Shaping a minibinder against an HPP family protein

Our target is an HPP family protein from Pseudonocardia oceani: MRARDVMTAPVLSARAHWPVARAAALMLRSGFTALPVVDEQDRLLGLVTEGDVLADRLLTGGRMRHSVSEVMTVDVLTAPPQLDLAALTRRLVAGGRRVVPVVEHGRLVGIVTRHDLLGTAPDGS

We start from this minibinder: PSKKEIEKAERKVHYFNSKLFKAMKRILENLTEERIEKFKKVQKEYKKVLKELKKKGFKKLYKEAKEYVDAVSKNAKKYIEEQRKKQ

The two are predicted to dock like this:
Amino acid sequence: MRARDVMTAPVLSARAHWPVARAAALMLRSGFTALPVVDEQDRLLGLVTEGDVLADRLLTGGRMRHSVSEVMTVDVLTAPPQLDLAALTRRLVAGGRRVVPVVEHGRLVGIVTRHDLLGTAPDGS
Amino acid sequence: PSKKEIEKAERKVHYFNSKLFKAMKRILENLTEERIEKFKKVQKEYKKVLKELKKKGFKKLYKEAKEYVDAVSKNAKKYIEEQRKKQ
């Protein structure tokens, strides 16, 4: 199995200029704890997480108009669609990552969550 | 100030907003004297940027950036003090 076989697609994403609160609302509605951040061409700019939202609330009381780009992680480890499952699992586990964005030809095509990996069938059908 | 000067100043403010946030997030993850000192260094750098914004007449941007630095600095100090009392 490869990243393209287990990834969540189409991907819910955030925009860099969004207020942090808008990204938080999307996380709540979708159940995702992290969102890739993309530009108008679906190029990956970063990753925003529940941890970023909570830190923003602690530091500003939620009153500041922080943009997603001001709180997101920009050094994001990604996977190509053909990455095998073992390598993908190592990327999620080794760094304590919540998601691994899947990028093809510079564009975001999906995400792999820990939940996605738990849903894989062990029997190899 | 020209549109280009405003855009350059906005990018600099964005850079320092992100840098200050990242430094504080590291303190939230693990409170160490090293991480506190790094946060204080970023604070000092950003306060120099605030002085430049004020001198160059970027009034709106200065007000927004100062409000951010003041809020983060106040809450960081409170958090650090509260964590030290627990020990």

Every structure and every change in binding we discuss is computed, and none has been measured.

We begin with N17M/L28M/E64A, and the predicted summary is a setback. In the starting design, our reference, the binder's first helix uses Asn17 to hydrogen-bond with target Glu70 and Leu28 to rest against target Ala55 and Leu58. On its third helix, Glu64 only grazes target Arg65. Methionine cannot replace the amide's hydrogen bond, which may matter, but the variant has no reliable pose to inspect.

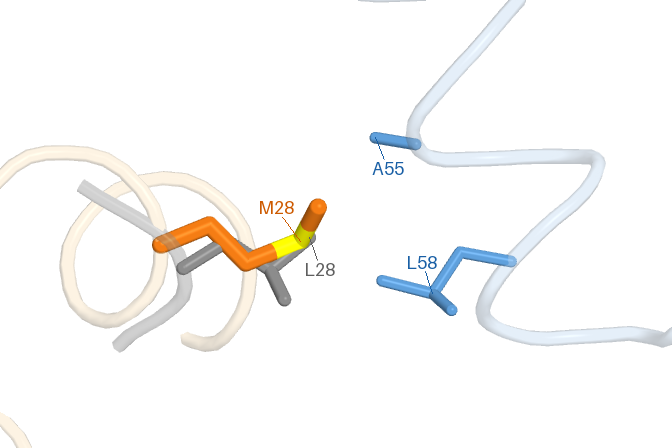
L28M beside target Ala55 and Leu58, with the old side chain in gray, the new one in orange and the target's residues in blue. Here and below, any dashes link polar atoms that lie close in one sampled model; only those that persist from model to model count as bonds in the text.

The modelled consequence of M24Q/L28I/E67A is weakened binding. Binder Met24 lies against target Leu59, while binder Glu67 has no stable partner. Glutamine brings polarity to a greasy contact, and isoleucine moves the branch of Leu28 toward the backbone. Either could disturb the fit, though the new pose is uncertain.

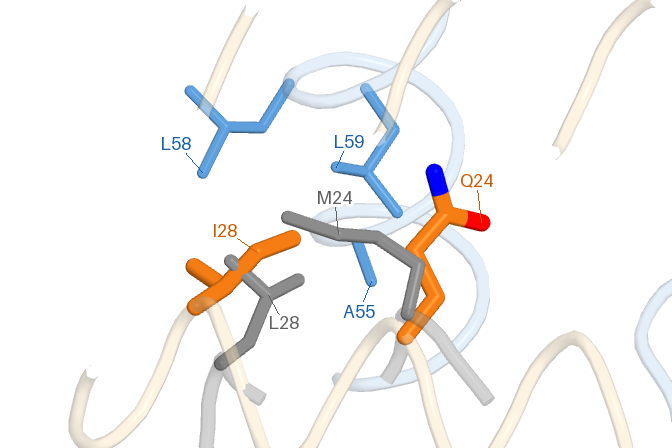
L28I and M24Q with target Ala55, Leu58 and Leu59.

Next comes S18A/E67K/A71L, which raises predicted binding. On the binder, Ala18 settles against target Glu70, which serine only brushed. Lys67 reaches target Met64, and Leu71 covers target Thr60 and Met64, where alanine merely grazed Leu59. Binder Lys25 also gains a hydrogen bond to the backbone of target Val71, while binder Phe21 leaves target Asp52. The added nonpolar contact plausibly helps, and all three mutations enter the reference.

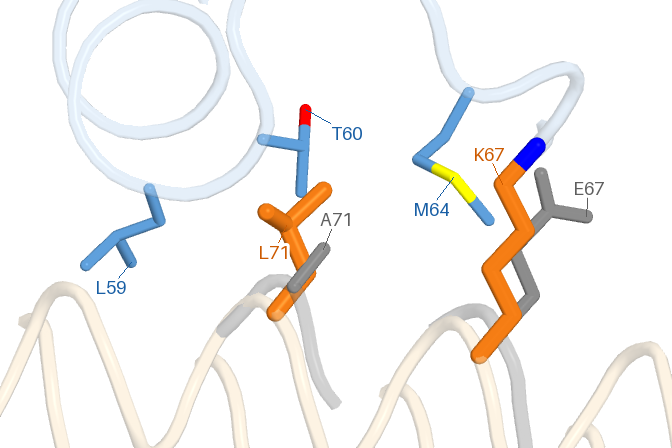
A71L and E67K with target Leu59, Thr60 and Met64.

For F21Y/K25M/L71M, the computed verdict is a badly impaired binder. In the reference, Phe21 nestles among target Ala55, Asp56, Leu59 and Val71, and Lys25 forms a salt bridge with target Asp52. This round adds a hydroxyl to the ring, removes the bridging charge and puts a more flexible chain in place of Leu71. With no dependable pose, we cannot divide the blame.

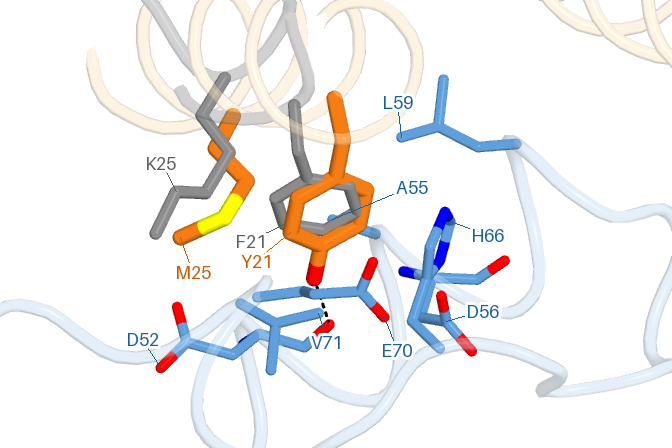
F21Y and K25M with target Asp52, Ala55, Asp56, Leu59 and Val71.

With M24G/K67D/Y68V/A76L, the binder's hold is predicted to tighten. Some contact is given up: Gly24 and Asp67 scarcely reach target Leu59 and Met64, respectively, and Val68 keeps Met64 but drops the tyrosine's contacts with target Thr60 and His66. Hydrogen bonds from binder His14 to target Ser69 and from Lys25 to the target backbone also go.

In exchange, the new Leu76 meets target Leu59, as do binder Leu28 and Val72, and Phe21 returns to target Asp52. Enclosing that leucine may outweigh the losses. We carry all four mutations forward.

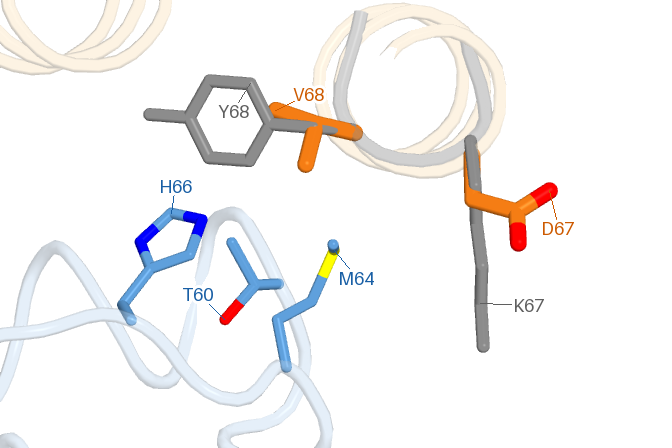
Y68V and K67D with target Thr60, Met64 and His66.

F21N/K25H/L28I/V72T amounts to a large predicted setback, with no trustworthy pose. Binder Phe21, Leu28 and Val72 all touch target Leu59 in the reference, and here two turn polar while the third changes shape. Histidine, shorter than lysine and mostly neutral, is also unlikely to maintain the salt bridge to target Asp52.

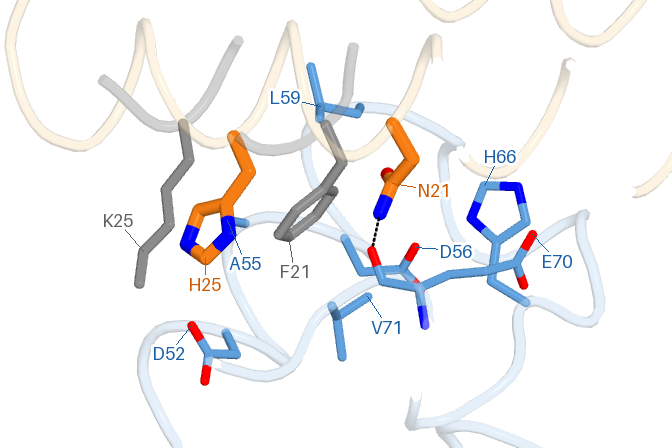
F21N and K25H with target Asp52, Ala55, Asp56, Leu59 and Val71.

The expected consequence of A18F/F21Y/L76I is greatly weakened binding. The binder's Phe18 still touches target Glu70, and its Ile76 still touches Leu59. But Tyr21 loses target Asp52 and Ala55 and picks up His66. Binder His14 no longer leans on Glu70, and Asn17 abandons it for target Met64. New hydrogen bonds from binder Lys25 and Asn75 to the target backbone do not compensate. The added bulk may be shifting the first helix out of place.

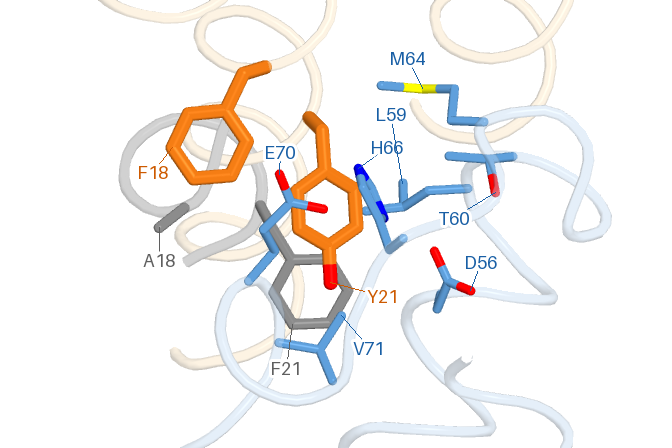
F21Y and A18F with target Asp56, Leu59, His66, Glu70 and Val71.

Now P1F/A18S/L50I/V68Y, which keeps predicted binding about steady. Binder positions 1 and 50 make no lasting target contact either way. Ser18 trades packing on target Glu70 for a hydrogen bond to its backbone, and Tyr68 touches target His66 instead of Met64. Binder His14 regains its bond to Ser69, while Asn17 loses its packing on Glu70. These look like even exchanges, and the reference stays.

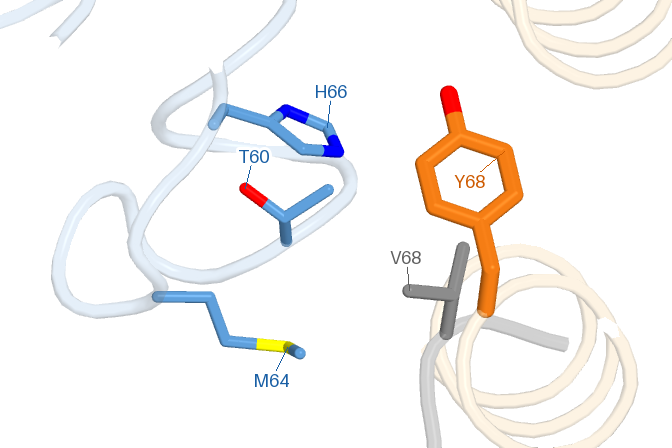
V68Y with target Thr60, Met64 and His66.

The verdict on A18E/N75V/L76N is a much poorer binder in the prediction. Binder Asn75 hydrogen-bonds to the backbone of target Leu59, which a valine side chain cannot do. Asn76 puts a polar group where leucine met that same target residue, and Glu18 brings negative charge next to target Glu70. Each is a plausible cost, though the pose is unresolved.

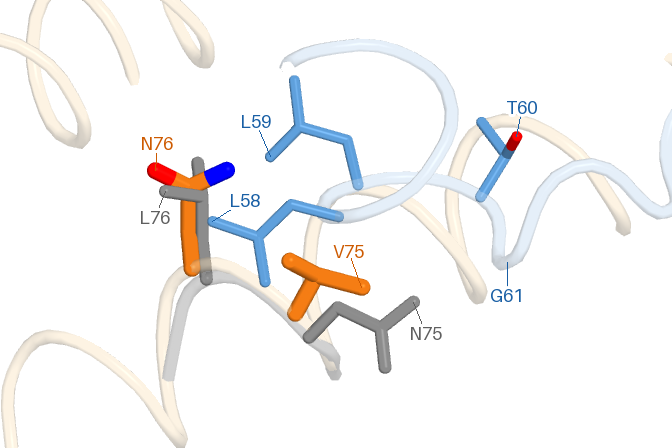
N75V and L76N, laid onto the reference pose, with target Leu58, Leu59, Thr60 and Gly61.

Provided G24K/E64A/L71P is present, we expect the hold to loosen sharply. The binder's Gly24 and Glu64 hardly engage the target, but its Leu71 covers target Thr60 and Met64. Proline lacks the backbone hydrogen a helix relies on, so it may bend the third helix, and lysine could crowd target Leu59. No convincing pose emerges to test either idea.

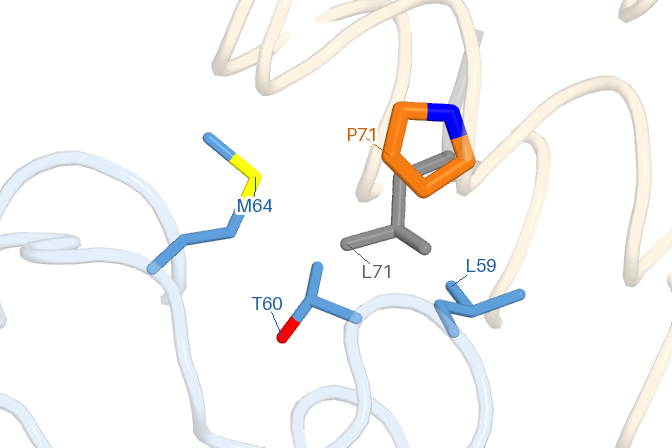
L71P, laid onto the reference pose, with target Leu59, Thr60 and Met64.

In summary, H14F/A18D/L28F is a major computed setback, and its placement is uncertain. Binder His14 hydrogen-bonds to target Glu70 in the reference. Phenylalanine removes that donor, while Asp18 sets a like charge beside the glutamate. The ring at binder position 28 may also be too large for leucine's seat against target Ala55, Leu58 and Leu59.

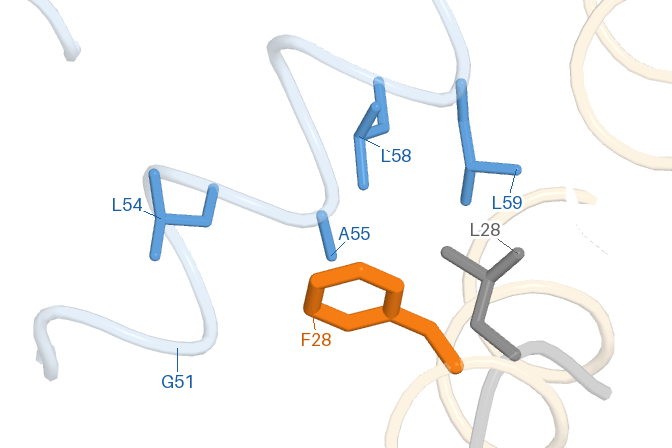
L28F with target Gly51, Leu54, Ala55, Leu58 and Leu59.

As a consequence of N17M/E64I/L71R, predicted binding falls steeply and no clear pose remains. Binder Glu64 contributes little contact, but Met17 again gives up the hydrogen bond to target Glu70. Arg71 replaces the leucine on target Thr60 and Met64 with a positive charge near target Arg63, so repulsion is a possibility.

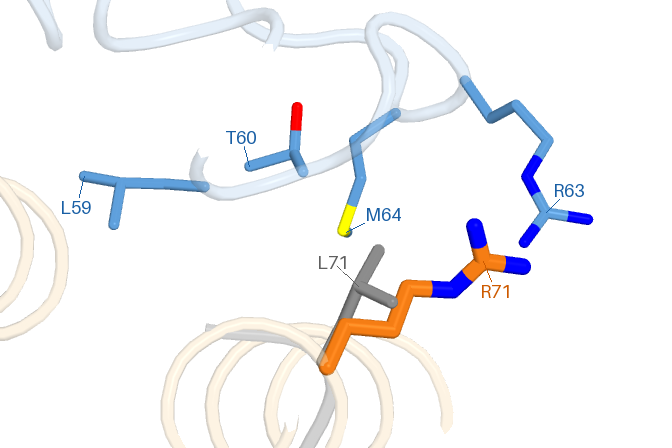
L71R, laid onto the reference pose, with target Leu59, Thr60, Arg63 and Met64.

Here N17Q/D67A/L71V/L76S lowers modelled binding considerably, again without a settled pose. Binder Asp67 only skims target Met64. Gln17 keeps an amide but may overshoot the geometry for bonding to target Glu70. Shortening both leucines probably withdraws cover from target Thr60, Met64 and Leu59.

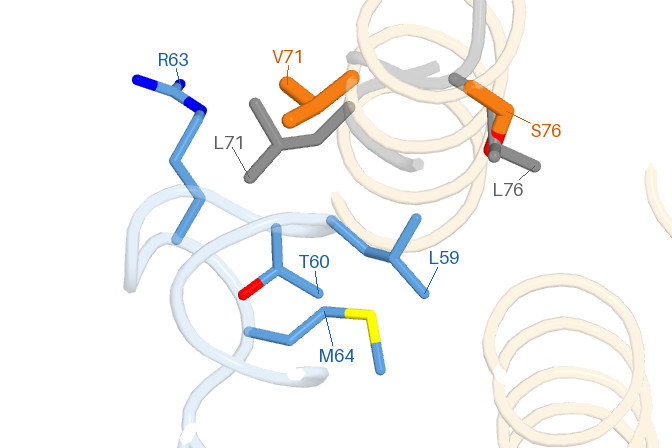
L71V and L76S with target Leu59, Thr60, Arg63 and Met64.

For N17L/V72A/L76Y, the predicted verdict is a severely impaired binder. Leu17 offers target Glu70 no side-chain hydrogen bond. Binder Val72 and Leu76 both press on target Leu59, and shrinking one while enlarging the other could spoil that fit. The pose is too uncertain to tell.

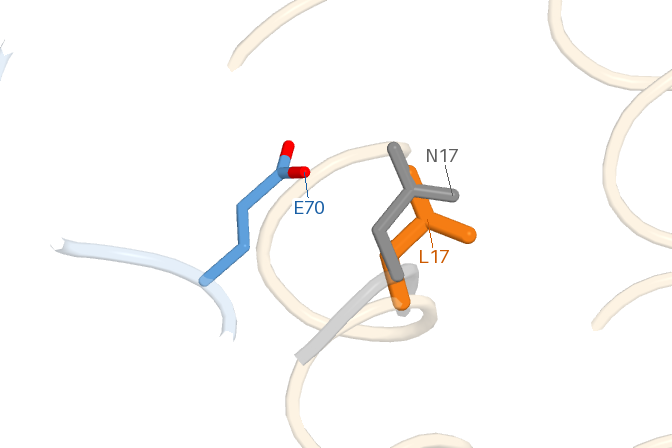
N17L, laid onto the reference pose, with target Glu70.

With K55R/L71E/Y79F, the computed hold tightens greatly. Binder Glu71 leaves the leucine's partners, target Thr60 and Met64, to form salt bridges with target Arg63 and Arg65. Binder Phe79 rests on target Leu58, where tyrosine had no steady contact. Arg55, on the binder's second helix, stays clear of the target like the lysine before it, and Val68 slips off Met64. Charge pairing and the added nonpolar contact are both likely contributors, and the trio becomes the reference.

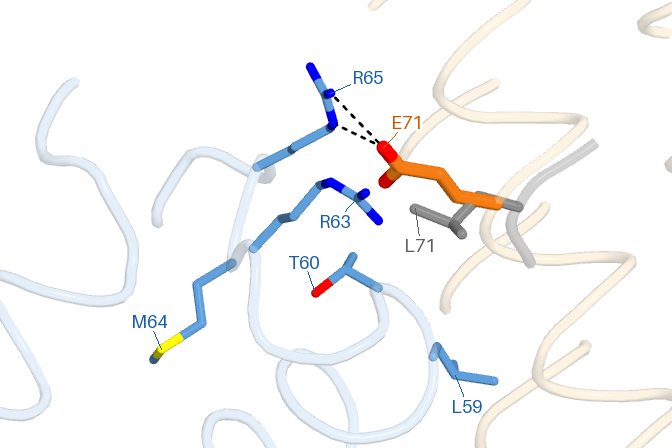
L71E with target Leu59, Thr60, Arg63, Met64 and Arg65.

Our summary for R11K/V68Y/E71A/L76V is a predicted setback. Binder Ala71 loses the salt bridges to the target arginines, Val76 barely reaches target Leu59, and Phe79 comes off target Leu58. Tyr68 gains target His66, while position 11 stays out of contact. Since V68Y also appeared in a neutral round, the lost bridges and thinner packing are the likelier causes.

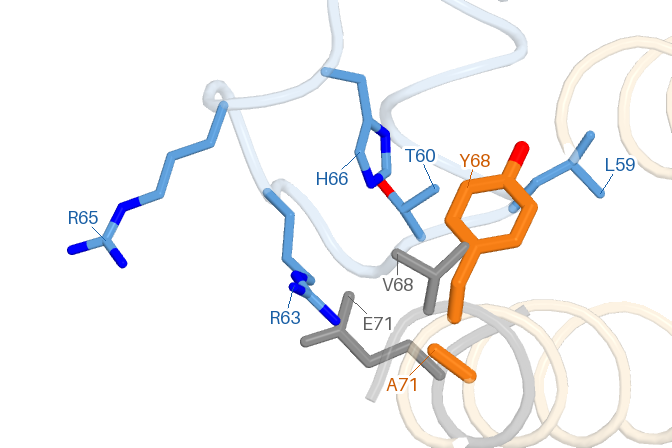
E71A and V68Y with target Leu59, Thr60, Arg63, Arg65 and His66.

The best design is therefore the reference established by K55R/L71E/Y79F. Relative to the start it carries S18A/M24G/K55R/E67D/Y68V/A71E/A76L/Y79F, and it is predicted to bind far better, through a confidently modelled interface.

Its sequence is: PSKKEIEKAERKVHYFNAKLFKAGKRILENLTEERIEKFKKVQKEYKKVLKELKRKGFKKLYKEAKDVVDEVSKNLKKFIEEQRKKQ

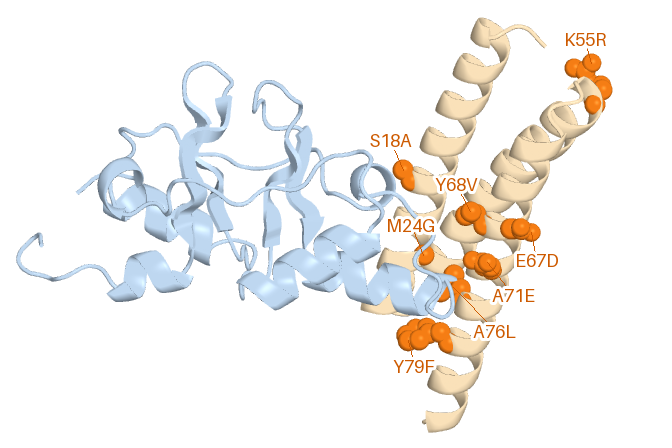
The whole final complex, with the target in pale blue, the binder in pale orange and side chains that differ from the start as orange spheres.

So what does this target want? Mutations always came in groups, so the lessons for single positions are inferences. The predictions favor a nonpolar enclosure for target Leu59 and its neighbours Ala55 and Leu58, built from binder Phe21, Leu28, Val72, Leu76 and Phe79, with Asn75 hydrogen-bonding to the backbone of Leu59.

Around that core, they favor complementary polar groups. Binder Lys25 pairs with target Asp52, and binder Glu71 with the loop residues Arg63 and Arg65. His14 and Asn17 donate hydrogen bonds to target Glu70, with a small alanine or serine beside them at binder position 18.

The same predictions argue against acidic or bulky residues at binder position 18, against proline or positive charge at 71, and against losing the donors at 14, 17 and 75. They also discourage polar substitutions or changes of shape in the nonpolar core, since even tyrosine for Phe21 and isoleucine for Leu28 appear only in variants expected to bind less well.